Mutating a minibinder against a sigma-24 factor

The target was the ECF subfamily RNA polymerase sigma-24 factor from Sphingomonadaceae.

Target sequence: MTRRWPIPRLAFSRRRPAREEAGHDEDRVHRLILPHLDAAWTYARYLTRDAALAEDIVQDAFLRAFRAQASCHGDGKAWLMAIVRNCWHDWLRAHRRVETAAILTDPVDENTPESLLERQGETDRLRAVLGDLPEPFRETLVLRELEEMSYREIAEVTGAPIGTVMSRLARGREMLAKLMLESEEPDEREAMQR

Starting binder sequence: MELIFEPGEGYEIDTDVIEDEDGNVEEIYVYINSNKKVPEEEFEEVKEEISKALKERGFEEIADWVDKFDPGEEEDLEDLKDKEFRSIIFKLVR

Every structure here was computed rather than measured, so take each effect on binding as a prediction.

1. The first trial changed the binder's N to L at position 33 and I to E at position 89. Put simply, the pair was predicted to make it stick less tightly. Neither version could be placed reliably on the target, so no contacts explained the result. The starting design remained the baseline, the best design so far.

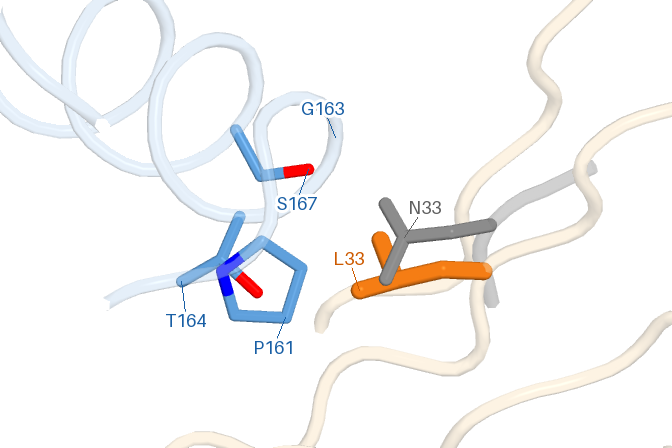
N to L at position 33, with the old side chain gray, the new one orange, and target P161, G163, T164 and S167 blue. Here and below, any dashes link polar atoms that lie close in one sampled model; a bond that most other predictions lack is treated as absent in the text.

2. Carrying D to L at position 14 and I to E at position 89, the design was probably a weaker binder than the baseline, by prediction. These mutations, in the first and fourth strands, again gave no trustworthy binding geometry to interpret.

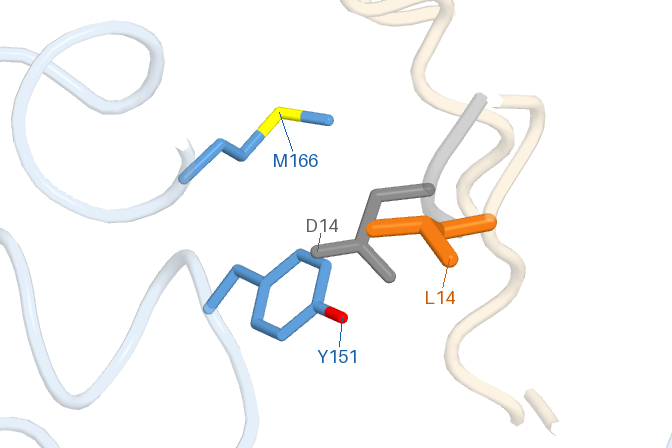
D to L at position 14, with target Y151 and M166.

3. For D to L at position 16 and I to E at position 89, the prediction flagged a possible affinity loss. The placement was still uncertain. All the trials so far shared binder E89, but none separated its effect from that of the accompanying leucine.

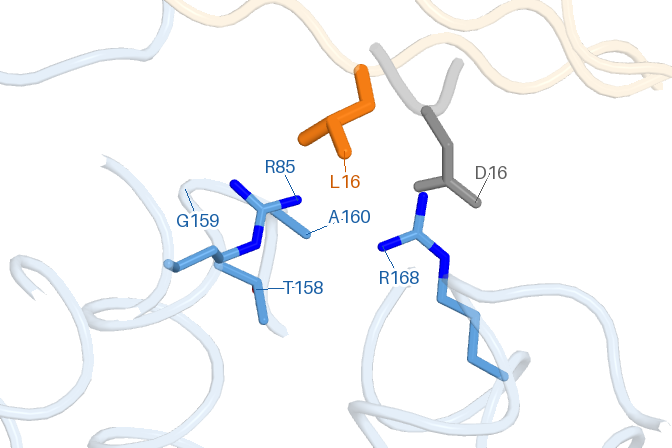
D to L at position 16, with target R85, T158, A160 and R168.

4. Next came S to A at position 34, L to W at position 80 and F to V at position 85. In short, the modelled binder held on more tightly, and it became the baseline. It now had a defined pose: its loop residue W80 lay against target R152 and I162, and its fourth-strand V85 against target I162 and M166. Binder A34 made no lasting contact. Covering that largely nonpolar patch plausibly helped, though no single mutation could take the credit.

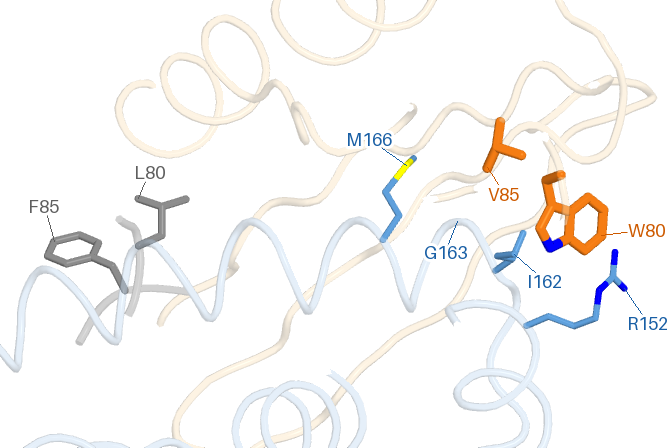
F to V at position 85 and L to W at position 80, with target R152, I162 and M166.

5. With D to Y at position 76 and W to D at position 80, the design was expected to bind more weakly than the baseline. Binder D76 had formed a salt bridge with target R144 and touched target Y151. Removing that charge and the large W80 ring together probably deprived the loop of its footholds, and the pose became uncertain.

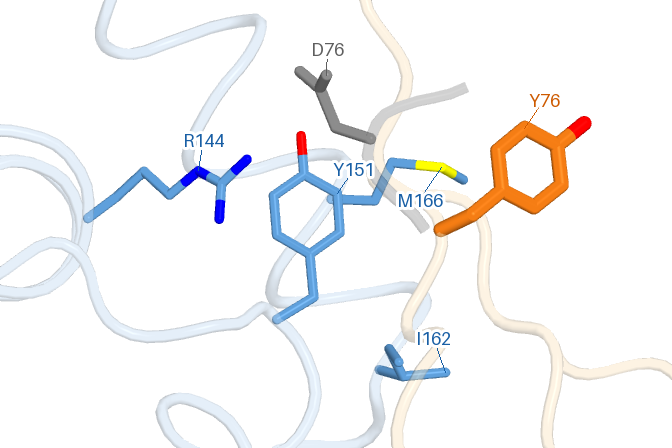
D to Y at position 76, with target R144, Y151, I162 and M166.

6. Pairing D to Y at position 76 with V to Y at position 85 drew a flag for a predicted affinity loss. Keeping binder W80 did not preserve a reliable pose. The missing acid, or a bulky tyrosine beside target I162 and M166, could have been responsible.

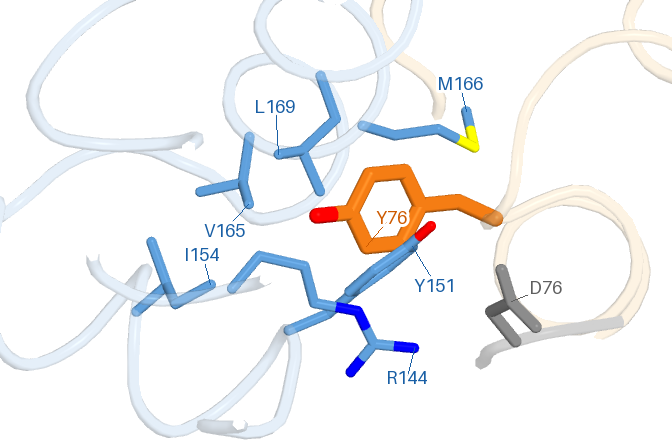
D to Y at position 76, with target R144, Y151, I154 and M166.

7. This trial combined E to K at position 19 with I to V at position 88. Simply put, the binder was predicted to stick far more tightly, and both mutations were kept. Binder E19 had paired with target R96, and binder I88 had grazed target S167, yet neither replacement made a steady contact. Instead the binder shifted, bringing its D14 against target T164, its Y29 against target M175, and its D67 into a hydrogen bond with target S167. Some earlier contacts went, including the bridge from binder D76 to target R144. Reversing the charge may have released a less favorable pose, although that mutation was not tested alone.

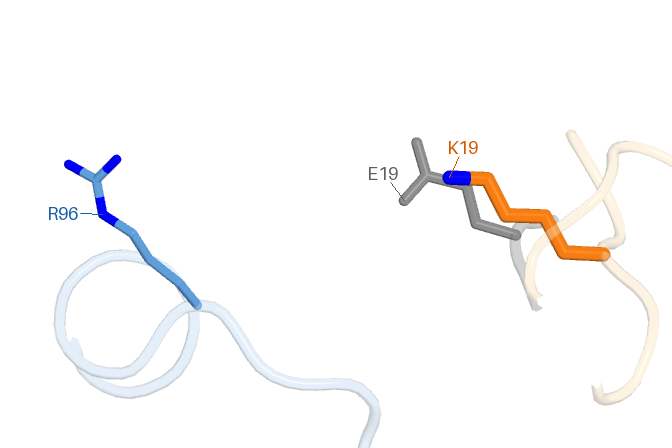
E to K at position 19, with target R96.

8. Carrying I to F at position 18, Y to Q at position 31 and D to Y at position 76, the design was computed to bind far more weakly than the baseline. It no longer settled into a clear pose. Binder I18 had rested on target P134, binder Y31 on target T164 and S167, and binder D76 had formed a salt bridge with target R152. Disturbing any of these could have mattered.

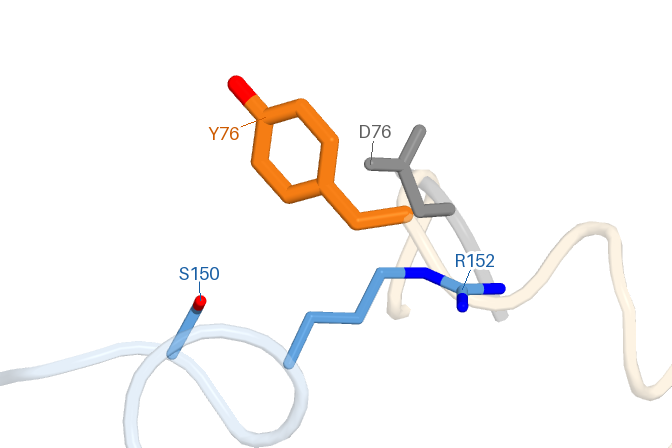
D to Y at position 76, with target S150 and R152.

9. For Y to F at position 29, E to P at position 74 and L to F at position 77, the prediction signalled little change in affinity, and the baseline stayed. Binder F29 kept the ring's contacts with target F137, R171 and M175. Binder positions 74 and 77 lost their contacts, but its E73 took over the salt bridge to target R144 and its D70 engaged target Y151. Neighbors in the loop apparently compensated.

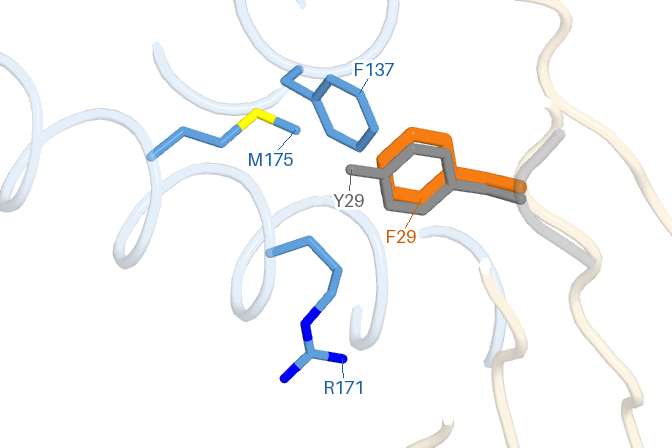
Y to F at position 29, with target F137, R171 and M175.

10. Then came F to L at position 69 and V to F at position 85. In plain terms, the predicted grip was much looser, with no dependable pose. Binder F69 had leaned on target M166, and binder V85 on target G163. Shrinking one side chain while enlarging the other may have spoiled the fit along that target helix.

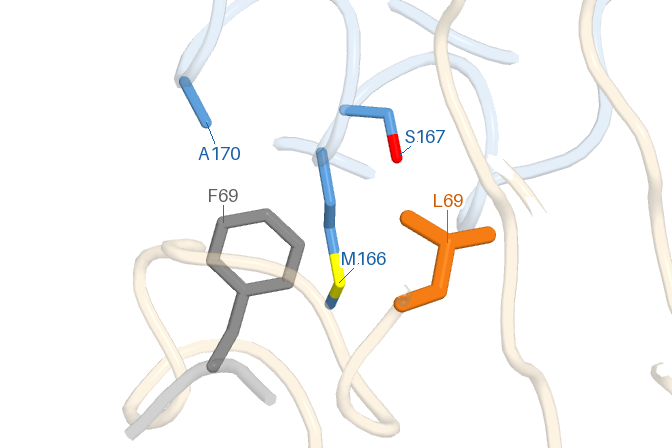
F to L at position 69, with target M166, S167 and A170.

11. With D to Q at position 67 and L to P at position 92, the design was predicted to be a stronger binder than the baseline, and replaced it. Binder D67, in the third strand, had made a hydrogen bond to target S167 and a salt bridge to target R171. The glutamine instead lay across target M166, S167 and A170. Binder Y29 gained a hydrogen bond to target R171 while leaving target M175, and binder F69 left target M166. A longer, neutral side chain plausibly suited this partly nonpolar surface. Position 92 made no steady contact either way, but an indirect effect remained possible.

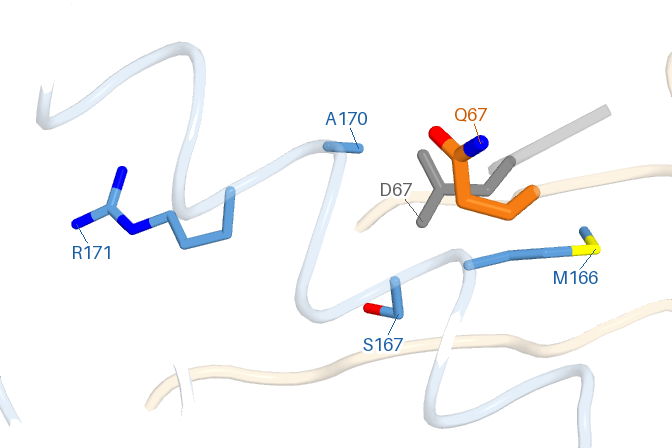
D to Q at position 67, with target M166, S167, A170 and R171.

12. Together, D to H at position 14, I to M at position 18 and Y to N at position 31 were flagged for a large predicted affinity loss. All three still touched the target. However, binder H14 lacked the aspartate's hydrogen bond to target T164, and binder N31 traded ring packing on target S167 for a hydrogen bond. Binder M18 reached target F137, but elsewhere the hydrogen bonds to target R171 and Y151 disappeared. Merely staying in contact seemed insufficient.

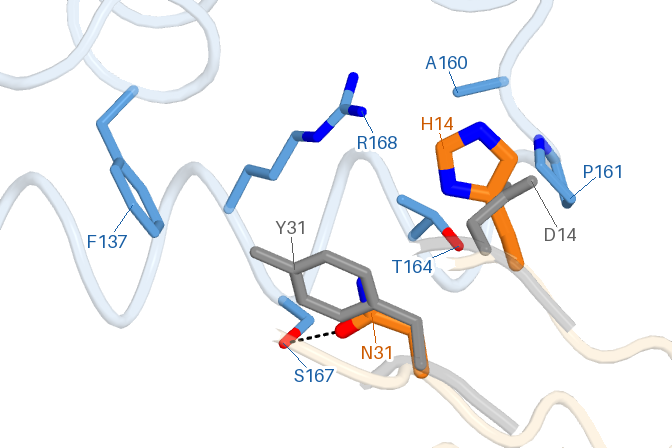
D to H at position 14 and Y to N at position 31, with target P161, T164 and S167.

13. This trial paired D to H at position 14 with D to G at position 16. Put simply, the binder was expected to stick far less tightly, and its placement became unreliable. Binder D16 had touched target P136 and formed a salt bridge with target R168. Losing both acids probably unmoored the first strand, and flexible glycine may also have destabilized it.

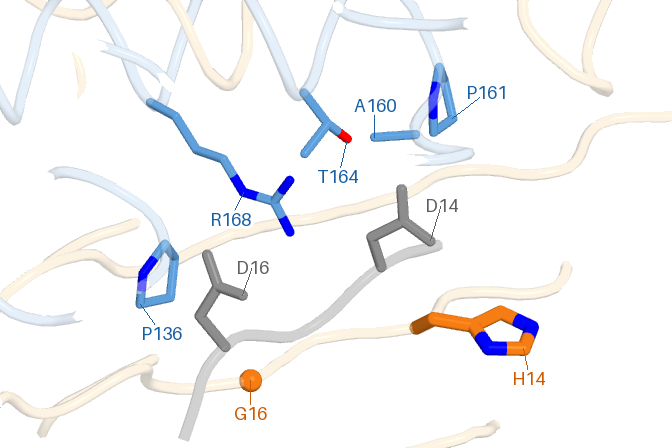
D to H at position 14 and D to G at position 16, with target P136, T164 and R168.

14. Carrying E to D at position 73, W to L at position 80 and V to F at position 85, the design was predicted to bind much like the baseline, which was retained. The shorter binder D73 held target Y151 but lost target R144 and R173, and binder E74 lost its salt bridge. Binder L80 still covered target I162, while binder F85 added target M166. Extra packing may have offset the polar losses, and phenylalanine at 85 was evidently tolerable in this company.

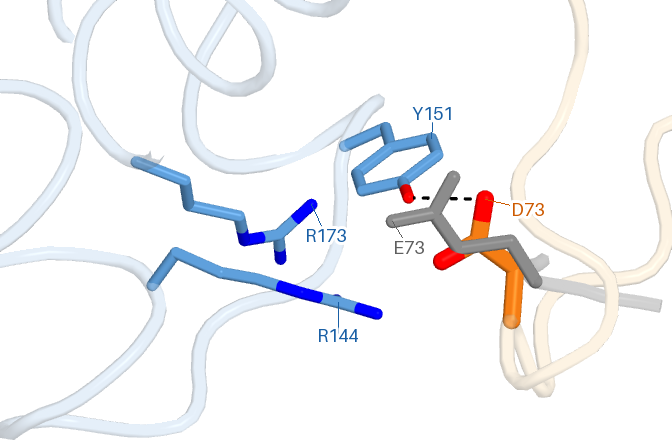
E to D at position 73, with target R144, Y151 and R173.

15. For D to I at position 16, E to L at position 74 and D to Y at position 79, the prediction flagged a large drop in affinity. These acids had paired with target R168, R144 and R152, respectively. Without them no convincing pose emerged, suggesting that charge complementarity mattered collectively on this arginine-rich surface.

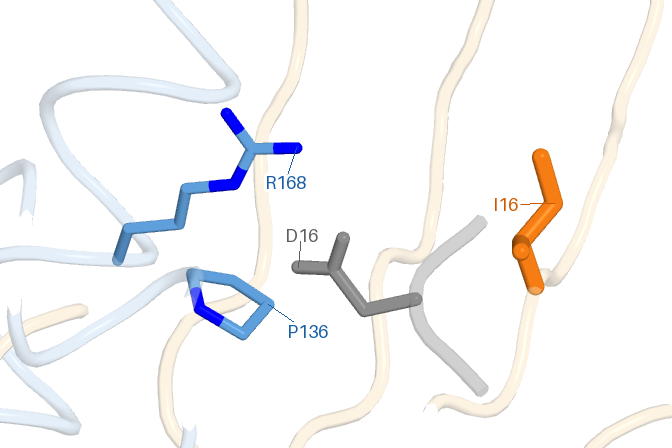
D to I at position 16, with target P136 and R168.

16. Next were E to L at position 74 and V to F at position 85. In short, the modelled binder held on far less tightly. Its L74 abandoned target R144, S150 and Y151, while its F85 added target I162. The pose moved, separating binder E73 from target Y151 and replacing binder W65 with I89 against target R171. Both positions had tolerated changes in other combinations, so the damage probably depended on context.

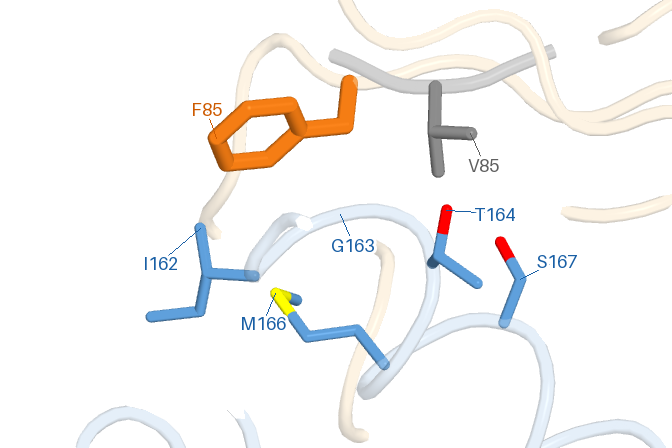
V to F at position 85, with target I162, G163 and M166.

17. With E to Q at position 73, E to N at position 74 and S to L at position 87, the design was computed to be a far weaker binder than the baseline, without a reliable pose. The amides could not replace the salt bridges to target R173 and R144, nor could leucine supply the serine's hydrogen bond to target S167. Either kind of loss might have explained the result.

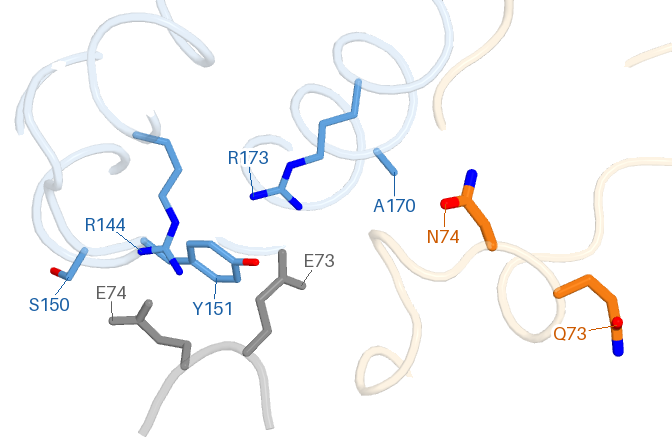
E to Q at position 73 and E to N at position 74, with target R144, Y151 and R173.

18. For Q to D at position 67, W to L at position 80 and V to F at position 85, the flag was a large predicted affinity loss. The binder shifted: its D67 made no stable contact and its L80 only brushed target M166, although its F85 covered target I162, G163 and M166. Contacts with target P136, R171 and Y151 were also lost. Trial 14 had tolerated the latter two mutations, which pointed toward Q67 as important, though that trial also differed at position 73.

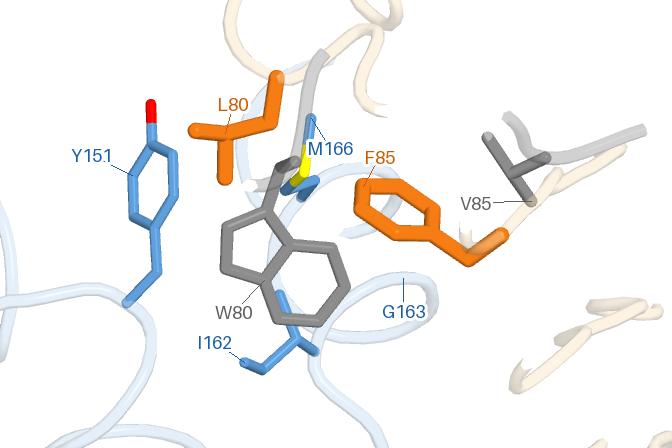
V to F at position 85 and W to L at position 80, with target Y151, I162, G163 and M166.

The best design came from trial 11 and was predicted, with a confidently modelled interface, to bind far better than the start. It carried A34, W80 and V85 from trial 4, K19 and V88 from trial 7, and Q67 and P92 from trial 11.

Final binder sequence: MELIFEPGEGYEIDTDVIKDEDGNVEEIYVYINANKKVPEEEFEEVKEEISKALKERGFEEIADWVQKFDPGEEEDLEDWKDKEVRSVIFKPVR

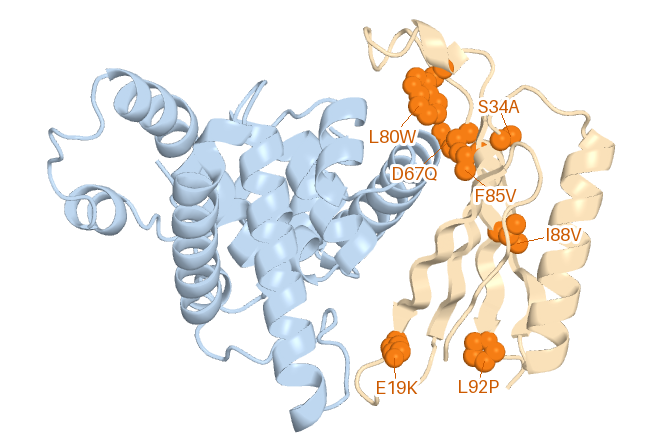
The final complex, with the target pale blue, the binder pale orange, and side chains that differ from the start as orange spheres.

The predictions favored acids facing the target's arginines: binder D16, E73, E74 and D79 met target R168, R173, R144 and R152, respectively. They also favored nonpolar packing, with binder I18 on target P134 and P136, an aromatic ring at binder position 29 on target F137 and R171, and tryptophan or, in one combination, leucine at binder position 80 on target I162. Along the target helix from G163 to A170, the preferred binder offered compact V85, aromatic Y31 and neutral Q67, with hydrogen bonds from its D14, N33 and S87.

Because the mutations came in groups, these preferences remained inferences. The predictions argued against stripping several interface acids at once, restoring acids at binder positions 19 or 67, and enlarging binder position 85 without regard to the side chains around it.